# Antibody substitutions against a Blautia hansenii DUF551 protein

The target was the DUF551 domain-containing protein from Blautia hansenii.

Target sequence: MNVLEKILEEIKEATFQEDAPIYMGDMEVDGYVRASRIEEIIRSHMDDGSKSDWIPCSERLPEKPVFGEDSYIVQTNNIITPFSAFWDGEEWTDVSDDKVKGVIAWQPLPKRYKGK

Starting antibody Fv, numbered sequentially along each chain: VH: QVQLLESGGKLVKPGGSLRLSCAASGFTFSKYYMIWIRQAPGKGLEWISYISSNEKYIIYADSLMGRFTISRDNAKNSLYLQMNSLRTEDTAVYYCARTEVVQEGWYLFRHLFLHWGQGTLVTVSS VL: DIVMTQSPLSLPVTPGEPASISCRSSQSVEDDDGYNYLEWYLQKPGQSPQLLIYLASNRASGVPDRFSGSGSGTDFTLKISRVEAEDAGVYYCMQDLNGRGTFGGGTKVEIK

Here is the predicted structure of the unmutated complex.
């Protein structure tokens, strides 16, 4: 069974179903699965985590921060080296509070290593 | 040389109003978040309010109950604190400070206060 | 607001001996990435405060290596390995996890 067939089988097994009809607004549906659960299944079959964590800005932007700014790693269209920038919900800024133009992708900062 | 100079502190009666100023020099004022911090005589430090460089983000300590307004004029390199409905417990030395950005690996942290003014004394007394 | 409690309130120290100051927060100041938003400031007599430690354990530029910070979550410690006369003053911890900073009540370090 190839990886795609395993992913499809797990999504099917994770799909919530009921004896009674399920509705999303006015539309009756056969079942549903949470988007986060689909993502978990796909990620669990990605060998050694080789897939990039980059999120294209064309796909989505980060959520608006609770306060001021959050920071992320960004890739711009004119600078080869990724760097850290602030996101305020509308704009990207660098450490000198200058607007960063041409951000094409972003990713969360790596979690701190907490040795055991 | 980064310099911050507060002014406007004086004796006022309870219920009065007062505007504090902080004159900045030696750096590009418009690129820095600024903060007010106070210290009552013989007491500890109390965070009051900060304002972003572009004025989009303003946060106040809950203890102010809407009586103070922070503002800035980037063309004049100046930070302000308008204080209304003053109470005796508002008696303090008021400091302005510049926030810093520090990078640790990929992480950026903004709320470090390396450069402080000398403070200006506000006394609220009958 | 997160309450910061320092101990001791007063700490007389003989020059050359170690000192230790405790700070406890009413809630964790650690974010989801494991960073502790805790700072230490020193206010020398007649002066404005100066930053010593940020992110619980990082020394600010120009701060001597006899100063060290440690701890996580709710319990933090500032240590001075060998106190010098110039270290006298009031030490404050401060948390800034959510952009609403709060200071501890201070610890006065006195040189005997």
């Amino acid at each position: 069974m190839n990886v795609l067939e395993k992913i499809l089988e797990e999504i099917k097994e994770a799909t919530f179903q009921e004896d009674a009809p399920i509705y999303m607004g006015d539309m009756e549906v056969d079942g549903y699965v949470r988007a986060s659960r689909i993502e978990e299944i796909i990620r669990s079959h990605m060998d050694d985590g080789s897939k990039s964590d980059w999120i294209p800005c064309s796909e989505r932007l980060p959520e608006k921060p609770v306060f001021g700014e959050d920071s992320y790693i960004v890739q711009t269209n004119n600078i080869i080296t990724p760097f850290s920038a602030f996101w305020d919900g509308e704009e990207w800024t660098d450490v000198s509070d200058d607007k960063v133009k041409g951000v094409i992708a972003w990713q969360p900062l790596p979690k701190r290593y907490k040795g055991k | 040389q980064v310099q911050l100079l507060e002014s406007g502190g004086k004796l006022v009666k309870p219920g009065g109003s007062l505007r504090l100023s902080c004159a900045a020099s030696g750096f590009t004022f418009s690129k820095y978040y600024m903060i007010w911090i106070r210290q009552a005589p013989g007491k500890g430090l109390e965070w009051i309010s900060y304002i972003s460089s572009n004025e989009k983000y303003i946060i106040y300590a809950d203890s102010l109950m809407g009586r103070f307004t922070i503002s800035r004029d980037n063309a004049k390199n100046s930070l302000y604190l308008q204080m209304n409905s003053l109470r005796t417990e508002d008696t303090a030395v008021y400091y302005c400070a510049r926030t810093e950005v520090v990078q640790e690996g990929w992480y950026l942290f903004r709320h470090l206060f390396l450069h402080w003014g000398q403070g200006t004394l506000v006394t609220v007394s009958s | 607001d997160i309450v910061m409690t320092q101990s001791p309130l007063s700490l007389p120290v003989t020059p050359g001996e170690p000192a230790s100051i405790s700070c406890r927060s009413s809630q964790s100041v650690e974010d989801d990435d494991g960073y502790n938003y805790l700072e230490w400031y020193l206010q020398k007599p007649g002066q404005s405060p100066q930053l010593l430690i940020y992110l619980a354990s990082n020394r600010a530029s120009g701060v001597p290596d006899r100063f060290s910070g440690s701890g996580s979550g709710t319990d933090f410690t500032l240590k001075i390995s060998r106190v010098e006369a110039e270290d006298a003053g009031v030490y404050y911890c401060m948390q800034d996890l959510n952009g609403r900073g709060t200071f501890g009540g201070g610890t006065k370090v006195e040189i005997k």

All structures and binding effects described here are model predictions, not experimental measurements.

1. The first mutant changed heavy-chain lysine 31 to arginine, heavy-chain arginine 110 to aspartate and light-chain aspartate 33 to arginine, and was predicted to bind more weakly than the starting design, which remained the running best. The original residues formed salt bridges: Lys31 with target Asp98, Arg110 with target Glu69 and Asp97, and Asp33 with target Lys111. The mutant could not be placed reliably. Either charge reversal might have introduced repulsion, but neither was isolated.

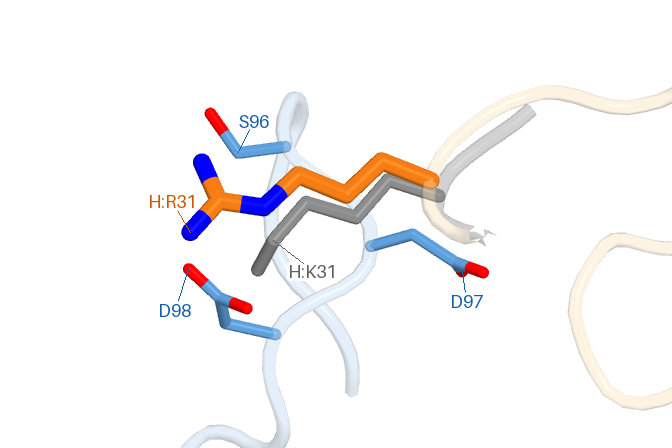
Heavy-chain lysine 31 to arginine, overlaid on the earlier pose near target Ser96, Asp97 and Asp98, with the old side chain gray, the new one orange and target residues blue. Each close-up shows one of several predicted models, with close polar atoms joined by dashes; some don't hold up in repeat predictions, and the text doesn't count them.

2. Changing heavy-chain leucine 108 to threonine, light-chain aspartate 32 to proline and light-chain glycine 34 to lysine was predicted to impair binding, and the mutant was dropped. Leu108, in CDR-H3, had rested against target Ser71, Ser84, Ala85, Phe86 and Val95, a partly hydrophobic patch that threonine might fill poorly. Asp32 had only grazed target Lys111, while the Gly34 backbone hydrogen-bonded to target Arg112. No dependable pose emerged to separate these effects.

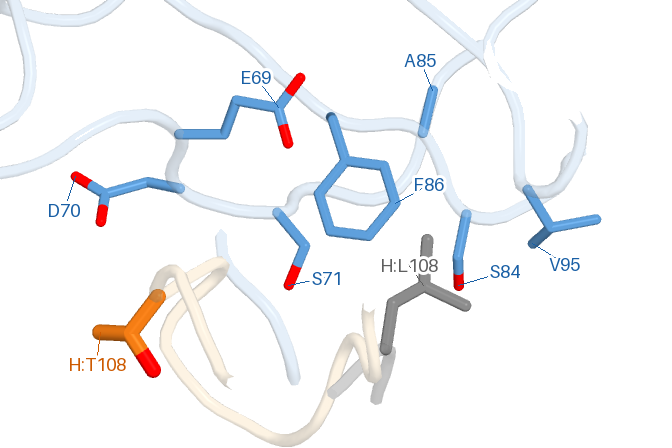
Heavy-chain leucine 108 to threonine, overlaid on the earlier pose near target Ser71, Phe86 and Val95.

3. A mutant combining heavy-chain tyrosine 33 to asparagine, heavy-chain tyrosine 57 to arginine and light-chain glycine 34 to asparagine was predicted to bind more weakly and was discarded. Tyr33 had hydrogen-bonded to target Glu69, and Tyr57 had lain against target Gly68 and Asp88, bonding to the latter's backbone. Losing two aromatic rings may have been costly, though the new contacts were uncertain.

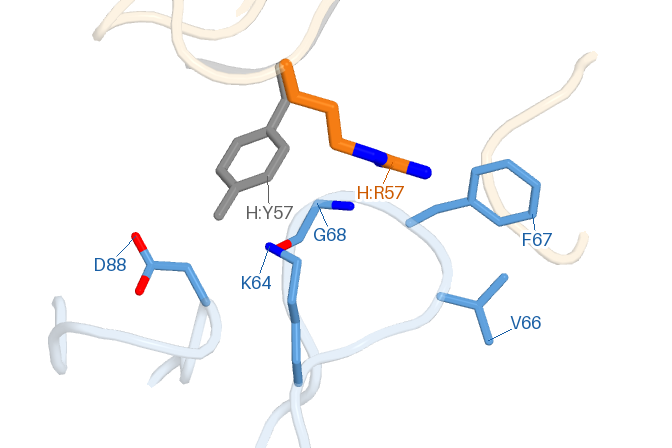
Heavy-chain tyrosine 57 to arginine, overlaid on the earlier pose near target Phe67, Gly68 and Asp88.

4. Three heavy-chain substitutions, tyrosine 33 to asparagine, tyrosine 57 to lysine and tryptophan 106 to valine, were together predicted to impair binding and were not kept. Besides the two tyrosines, this removed a broad ring that had covered target Ile73, Pro82, Phe83 and Pro110. Valine probably could not span that hydrophobic surface, but the mutant's position on the target was unresolved.

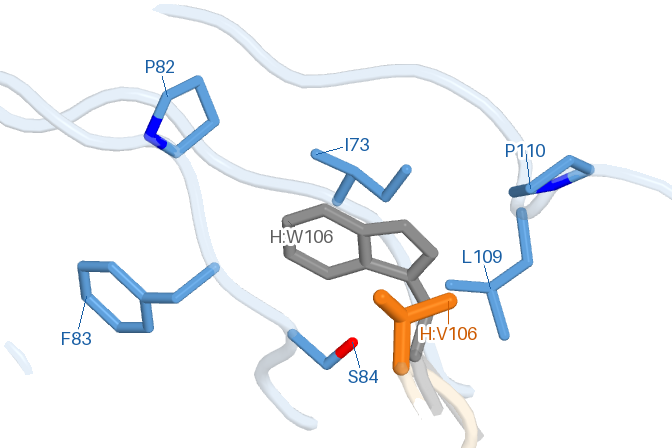
Heavy-chain tryptophan 106 to valine beside target Ile73, Pro82, Phe83 and Pro110.

5. Changing heavy-chain tyrosine 107 to tryptophan alone was predicted to impair binding, so the starting design stood. Tyr107 had contacted target Leu109 and hydrogen-bonded to the backbone of target Pro110. The model found no convincing arrangement with tryptophan, whose larger ring may have crowded this site.

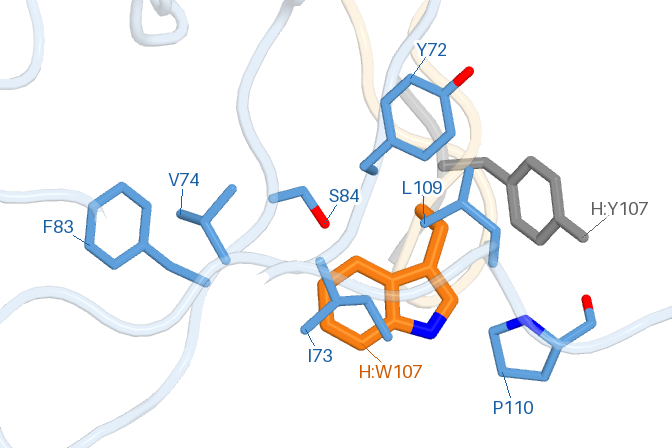
Heavy-chain tyrosine 107 to tryptophan, overlaid on the earlier pose near target Leu109 and Pro110.

6. With light-chain asparagine 98 changed to glycine, predicted binding was about the same, and the substitution was not adopted. Asn98, in CDR-L3, had leaned on target Phe67, which glycine scarcely reached. That small polar contact apparently contributed little.

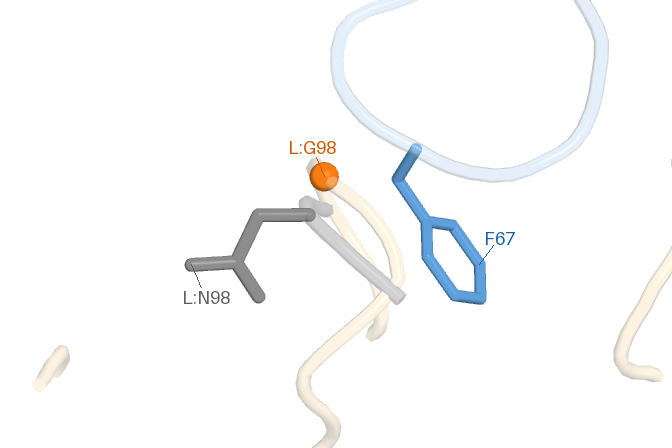
Light-chain asparagine 98 to glycine beside target Phe67.

7. The mutant changing heavy-chain tyrosine 107 to lysine was predicted to bind far more tightly and became the running best. Lysine kept the contact with target Leu109 but lost the hydrogen bond to target Pro110, while heavy-chain Gln103 gained one to target Ser84. No new salt bridge explained so large a gain. Given the tryptophan result, a slender, flexible side chain may have let CDR-H3 settle better than either ring did.

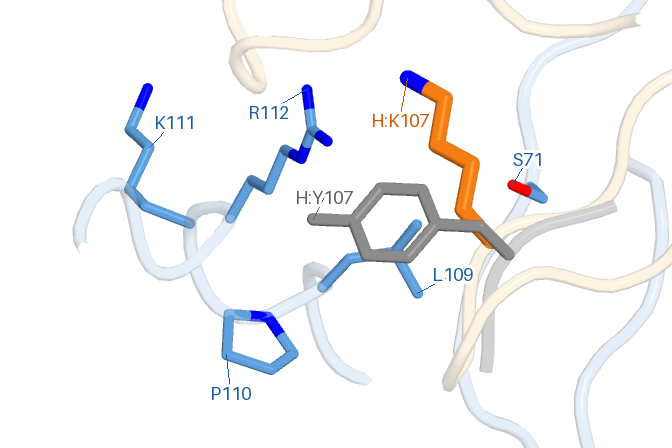
Heavy-chain tyrosine 107 to lysine beside target Leu109, Pro110 and Lys111.

8. Heavy-chain lysine 31 to asparagine, with light-chain aspartate 32 to glutamate, aspartate 33 to lysine and glycine 99 to tryptophan, was predicted to improve binding, and all four entered the running best. Asn31 traded a salt bridge with target Asp98 for contact with target Ser96, and Glu32 lost a backbone hydrogen bond to target Lys111. Lys33 kept its backbone pairing with target Arg112 and added a hydrogen bond to the backbone of target Leu109. Trp99 covered target Phe67, Gly68 and Glu69, where glycine had hardly reached. These additions plausibly outweighed the losses, although none was tested alone.

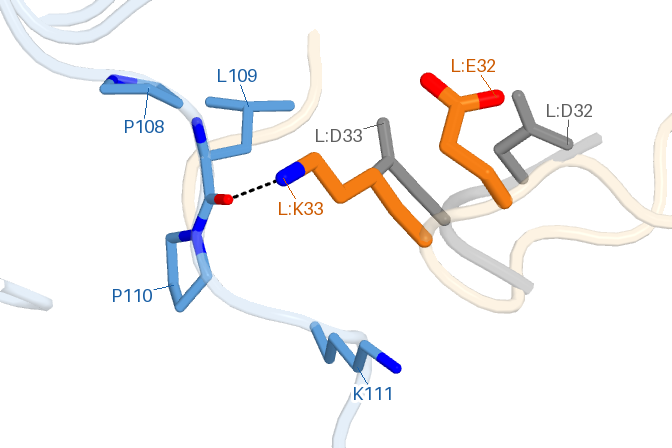
Light-chain aspartate 33 to lysine and aspartate 32 to glutamate beside target Leu109, Pro110 and Lys111.

9. A mutant with heavy-chain tyrosine 57 to leucine, glutamate 104 to aspartate and leucine 108 to lysine, plus light-chain tryptophan 99 to histidine, was predicted to bind far more weakly and was rejected. Tyr57 and Trp99 had both contacted target Phe67 and Gly68, and Glu104 had formed a salt bridge with target Arg112. With no trustworthy pose, the possible causes included lost aromatic surface, aspartate's shorter reach and a charge placed against target Phe86 and Val95.

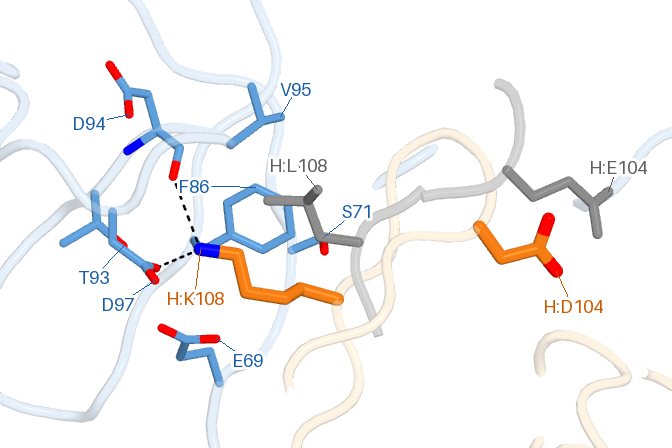
Heavy-chain leucine 108 to lysine and glutamate 104 to aspartate, with target Ser71, Phe86 and Val95.

10. Heavy-chain asparagine 31 to lysine, serine 53 to asparagine and leucine 108 to isoleucine, with light-chain lysine 33 to aspartate, were predicted to impair binding greatly and were set aside. Lys31 regained its salt bridge with target Asp98, and Asn53 kept serine's hydrogen bond to target Asp97. However, Ile108 lost target Ser71 and Ala85, and Asp33 lost the bond to target Leu109. Heavy-chain Val101 also left target Phe86, suggesting that isoleucine's different branching may have disturbed the local fit.

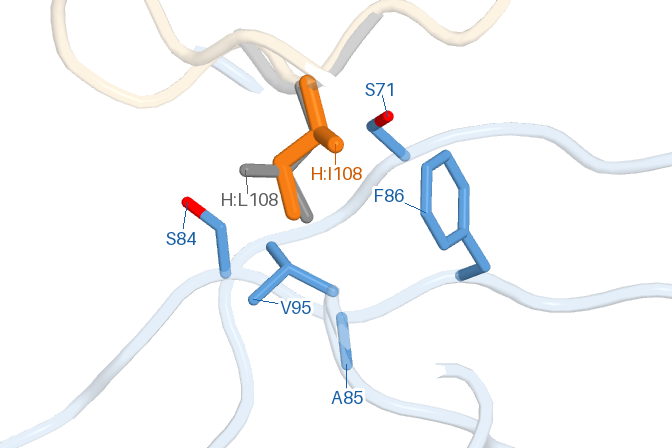
Heavy-chain leucine 108 to isoleucine beside target Ser71, Ser84, Ala85, Phe86 and Val95.

11. Changing light-chain glycine 34 to arginine gave a mutant predicted to bind more weakly, so glycine stayed. Glycine had only brushed target Arg112. Arginine reached target Lys114 but placed its positive charge near both that lysine and target Lys111, and repulsion probably outweighed the added contact.

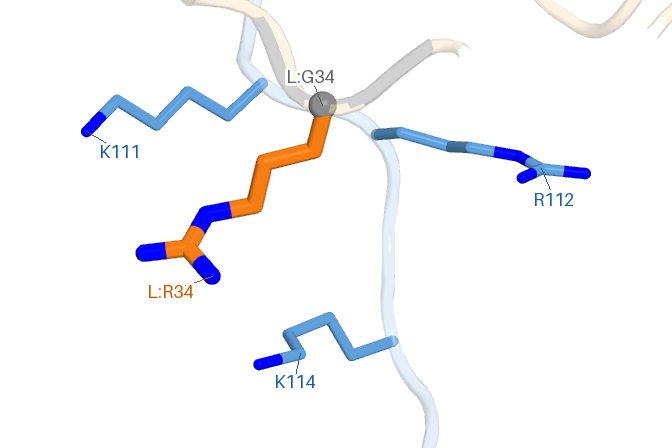
Light-chain glycine 34 to arginine beside target Lys111, Arg112 and Lys114.

12. On its own, heavy-chain serine 53 to asparagine was predicted to impair binding and was not retained. Both residues hydrogen-bonded to target Asp97, so the contacts did not explain the loss. The smaller serine may simply have fitted this CDR-H2 position better.

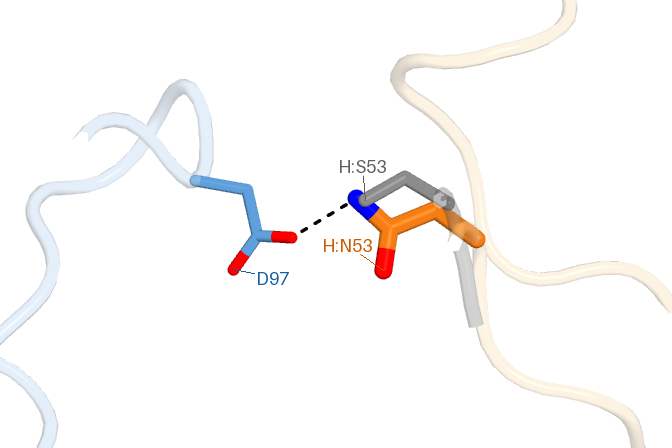
Heavy-chain serine 53 to asparagine beside target Asp97.

13. The mutant carrying heavy-chain serine 53 to arginine, heavy-chain leucine 108 to phenylalanine and light-chain glutamate 32 to aspartate was predicted to bind much more weakly and was discarded. Arg53 gained a salt bridge with target Asp98 and a hydrogen bond to the backbone of target Ser96, while position 32 still only skimmed target Lys111. The antibody shifted, however. Phe108 lacked the contacts with target Ser71 and Ala85, and heavy-chain Lys56, Val101 and Gln103 lost target Glu90, Phe86 and Ser84, respectively. Either bulkier residue might have caused the displacement.

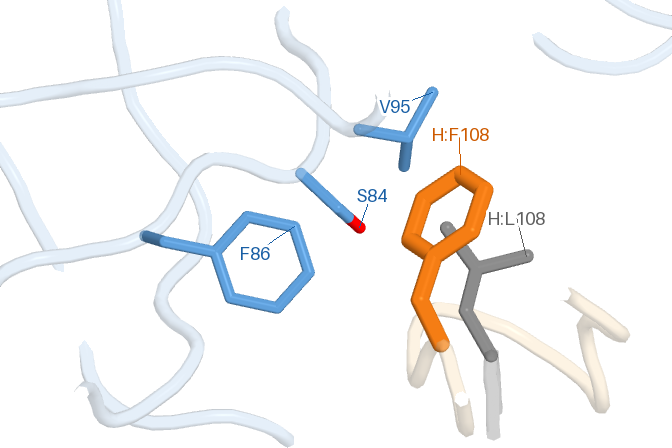
Heavy-chain leucine 108 to phenylalanine near target Ser84, Phe86 and Val95, with the old binder overlaid on the new pose.

14. Heavy-chain glutamate 104 to aspartate, heavy-chain arginine 110 to tyrosine and light-chain lysine 33 to tryptophan were predicted to impair binding severely, leaving the running best unchanged. Tyrosine could not reproduce Arg110's salt bridges with target Glu69 and Asp97. The other substitutions put the links to target Arg112 and Leu109 at risk, but the pose was too uncertain to show which suffered.

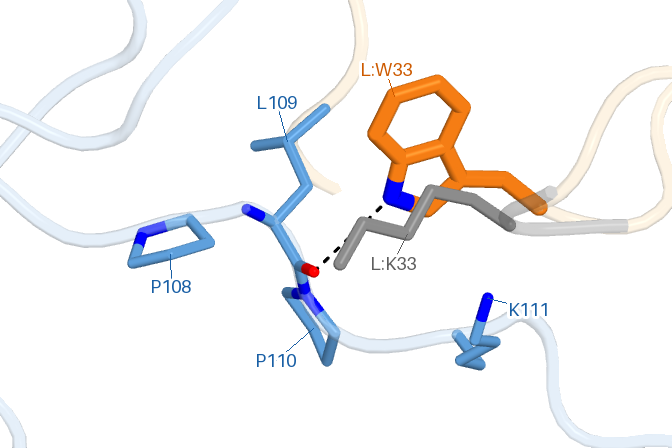
Light-chain lysine 33 to tryptophan beside target Pro108, Leu109, Pro110 and Lys111.

15. With heavy-chain asparagine 54 to lysine, light-chain glutamate 32 to aspartate and light-chain leucine 97 to tyrosine, the mutant was predicted to bind more tightly and became the running best. Neither Asn54 nor Leu97 had made lasting contact. Lys54 just reached target Asp97 and Asp98, perhaps adding electrostatic attraction, and Asp32 recovered its backbone hydrogen bond to target Lys111. Tyr97 settled against target Phe67, as did light-chain Asn98. Any of the three substitutions could have contributed.

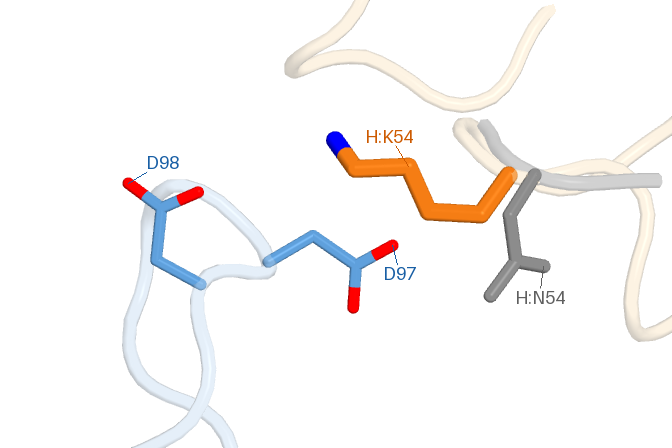
Heavy-chain asparagine 54 to lysine beside target Asp97 and Asp98.

16. Reverting heavy-chain asparagine 31 to lysine, light-chain lysine 33 to aspartate and light-chain tryptophan 99 to glycine was predicted to impair binding, so the running best stood. Salt bridges returned between Lys31 and target Asp98 and between light-chain Glu30 and target Lys114. Yet Asp33 lost contact with target Leu109 and Lys111, and Gly99 left target Phe67, Gly68 and Glu69 largely uncovered. Those contacts apparently mattered more than the recovered charge pairs.

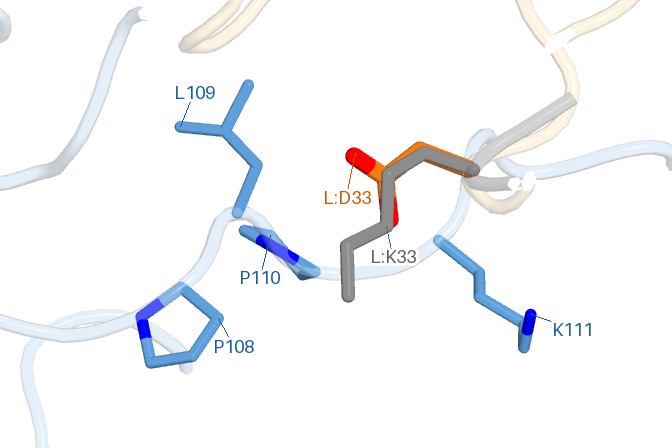
Light-chain lysine 33 to aspartate beside target Leu109, Pro110 and Lys111.

The best design overall was mutant 15, predicted to bind far more tightly than the starting design through a confidently modelled interface. It differed from the start at heavy-chain Asn31, Lys54 and Lys107 and light-chain Lys33, Tyr97 and Trp99.

Final sequence: VH: QVQLLESGGKLVKPGGSLRLSCAASGFTFSNYYMIWIRQAPGKGLEWISYISSKEKYIIYADSLMGRFTISRDNAKNSLYLQMNSLRTEDTAVYYCARTEVVQEGWKLFRHLFLHWGQGTLVTVSS VL: DIVMTQSPLSLPVTPGEPASISCRSSQSVEDDKGYNYLEWYLQKPGQSPQLLIYLASNRASGVPDRFSGSGSGTDFTLKISRVEAEDAGVYYCMQDYNWRGTFGGGTKVEIK

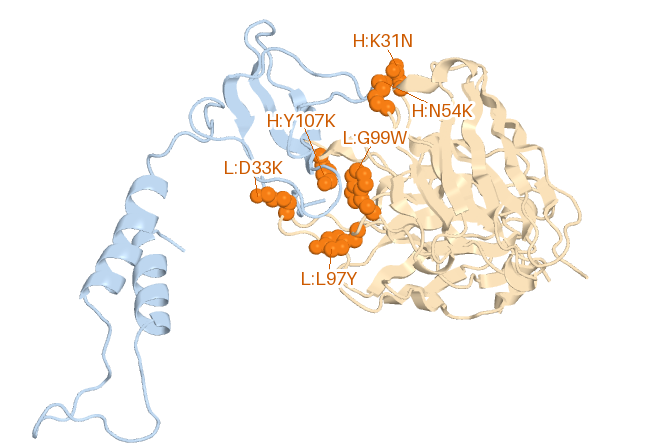
The final complex, with the target pale blue, the antibody pale orange and side chains that differ from the start as orange spheres.

Against this target, the predictions favored a closely fitted CDR-H3, with heavy-chain Trp106 over target Ile73, Pro82, Phe83 and Pro110, and heavy-chain Val101 and Leu108 against target Phe86 and Val95. Every mutant replacing Trp106 or Leu108 fared worse, though each carried other substitutions. The clearest single preference was for flexible lysine over an aromatic ring at heavy-chain 107, beside target Leu109.

Around this core, the favored design matched charges: heavy-chain Arg110 with target Glu69 and Asp97, heavy-chain Lys56 with target Asp88, Glu90 and Glu91, and heavy-chain Glu104 with target Arg112. It also kept heavy-chain Tyr57 against target Asp88. As parts of combinations, the predictions favored aromatic residues at light-chain 97 and 99 around target Phe67, and a light-chain Lys33 reaching the backbone of target Leu109. They disfavored enlarging heavy-chain Ser53, placing arginine at light-chain 34 among the target's lysines, and gaining salt bridges at the expense of close packing.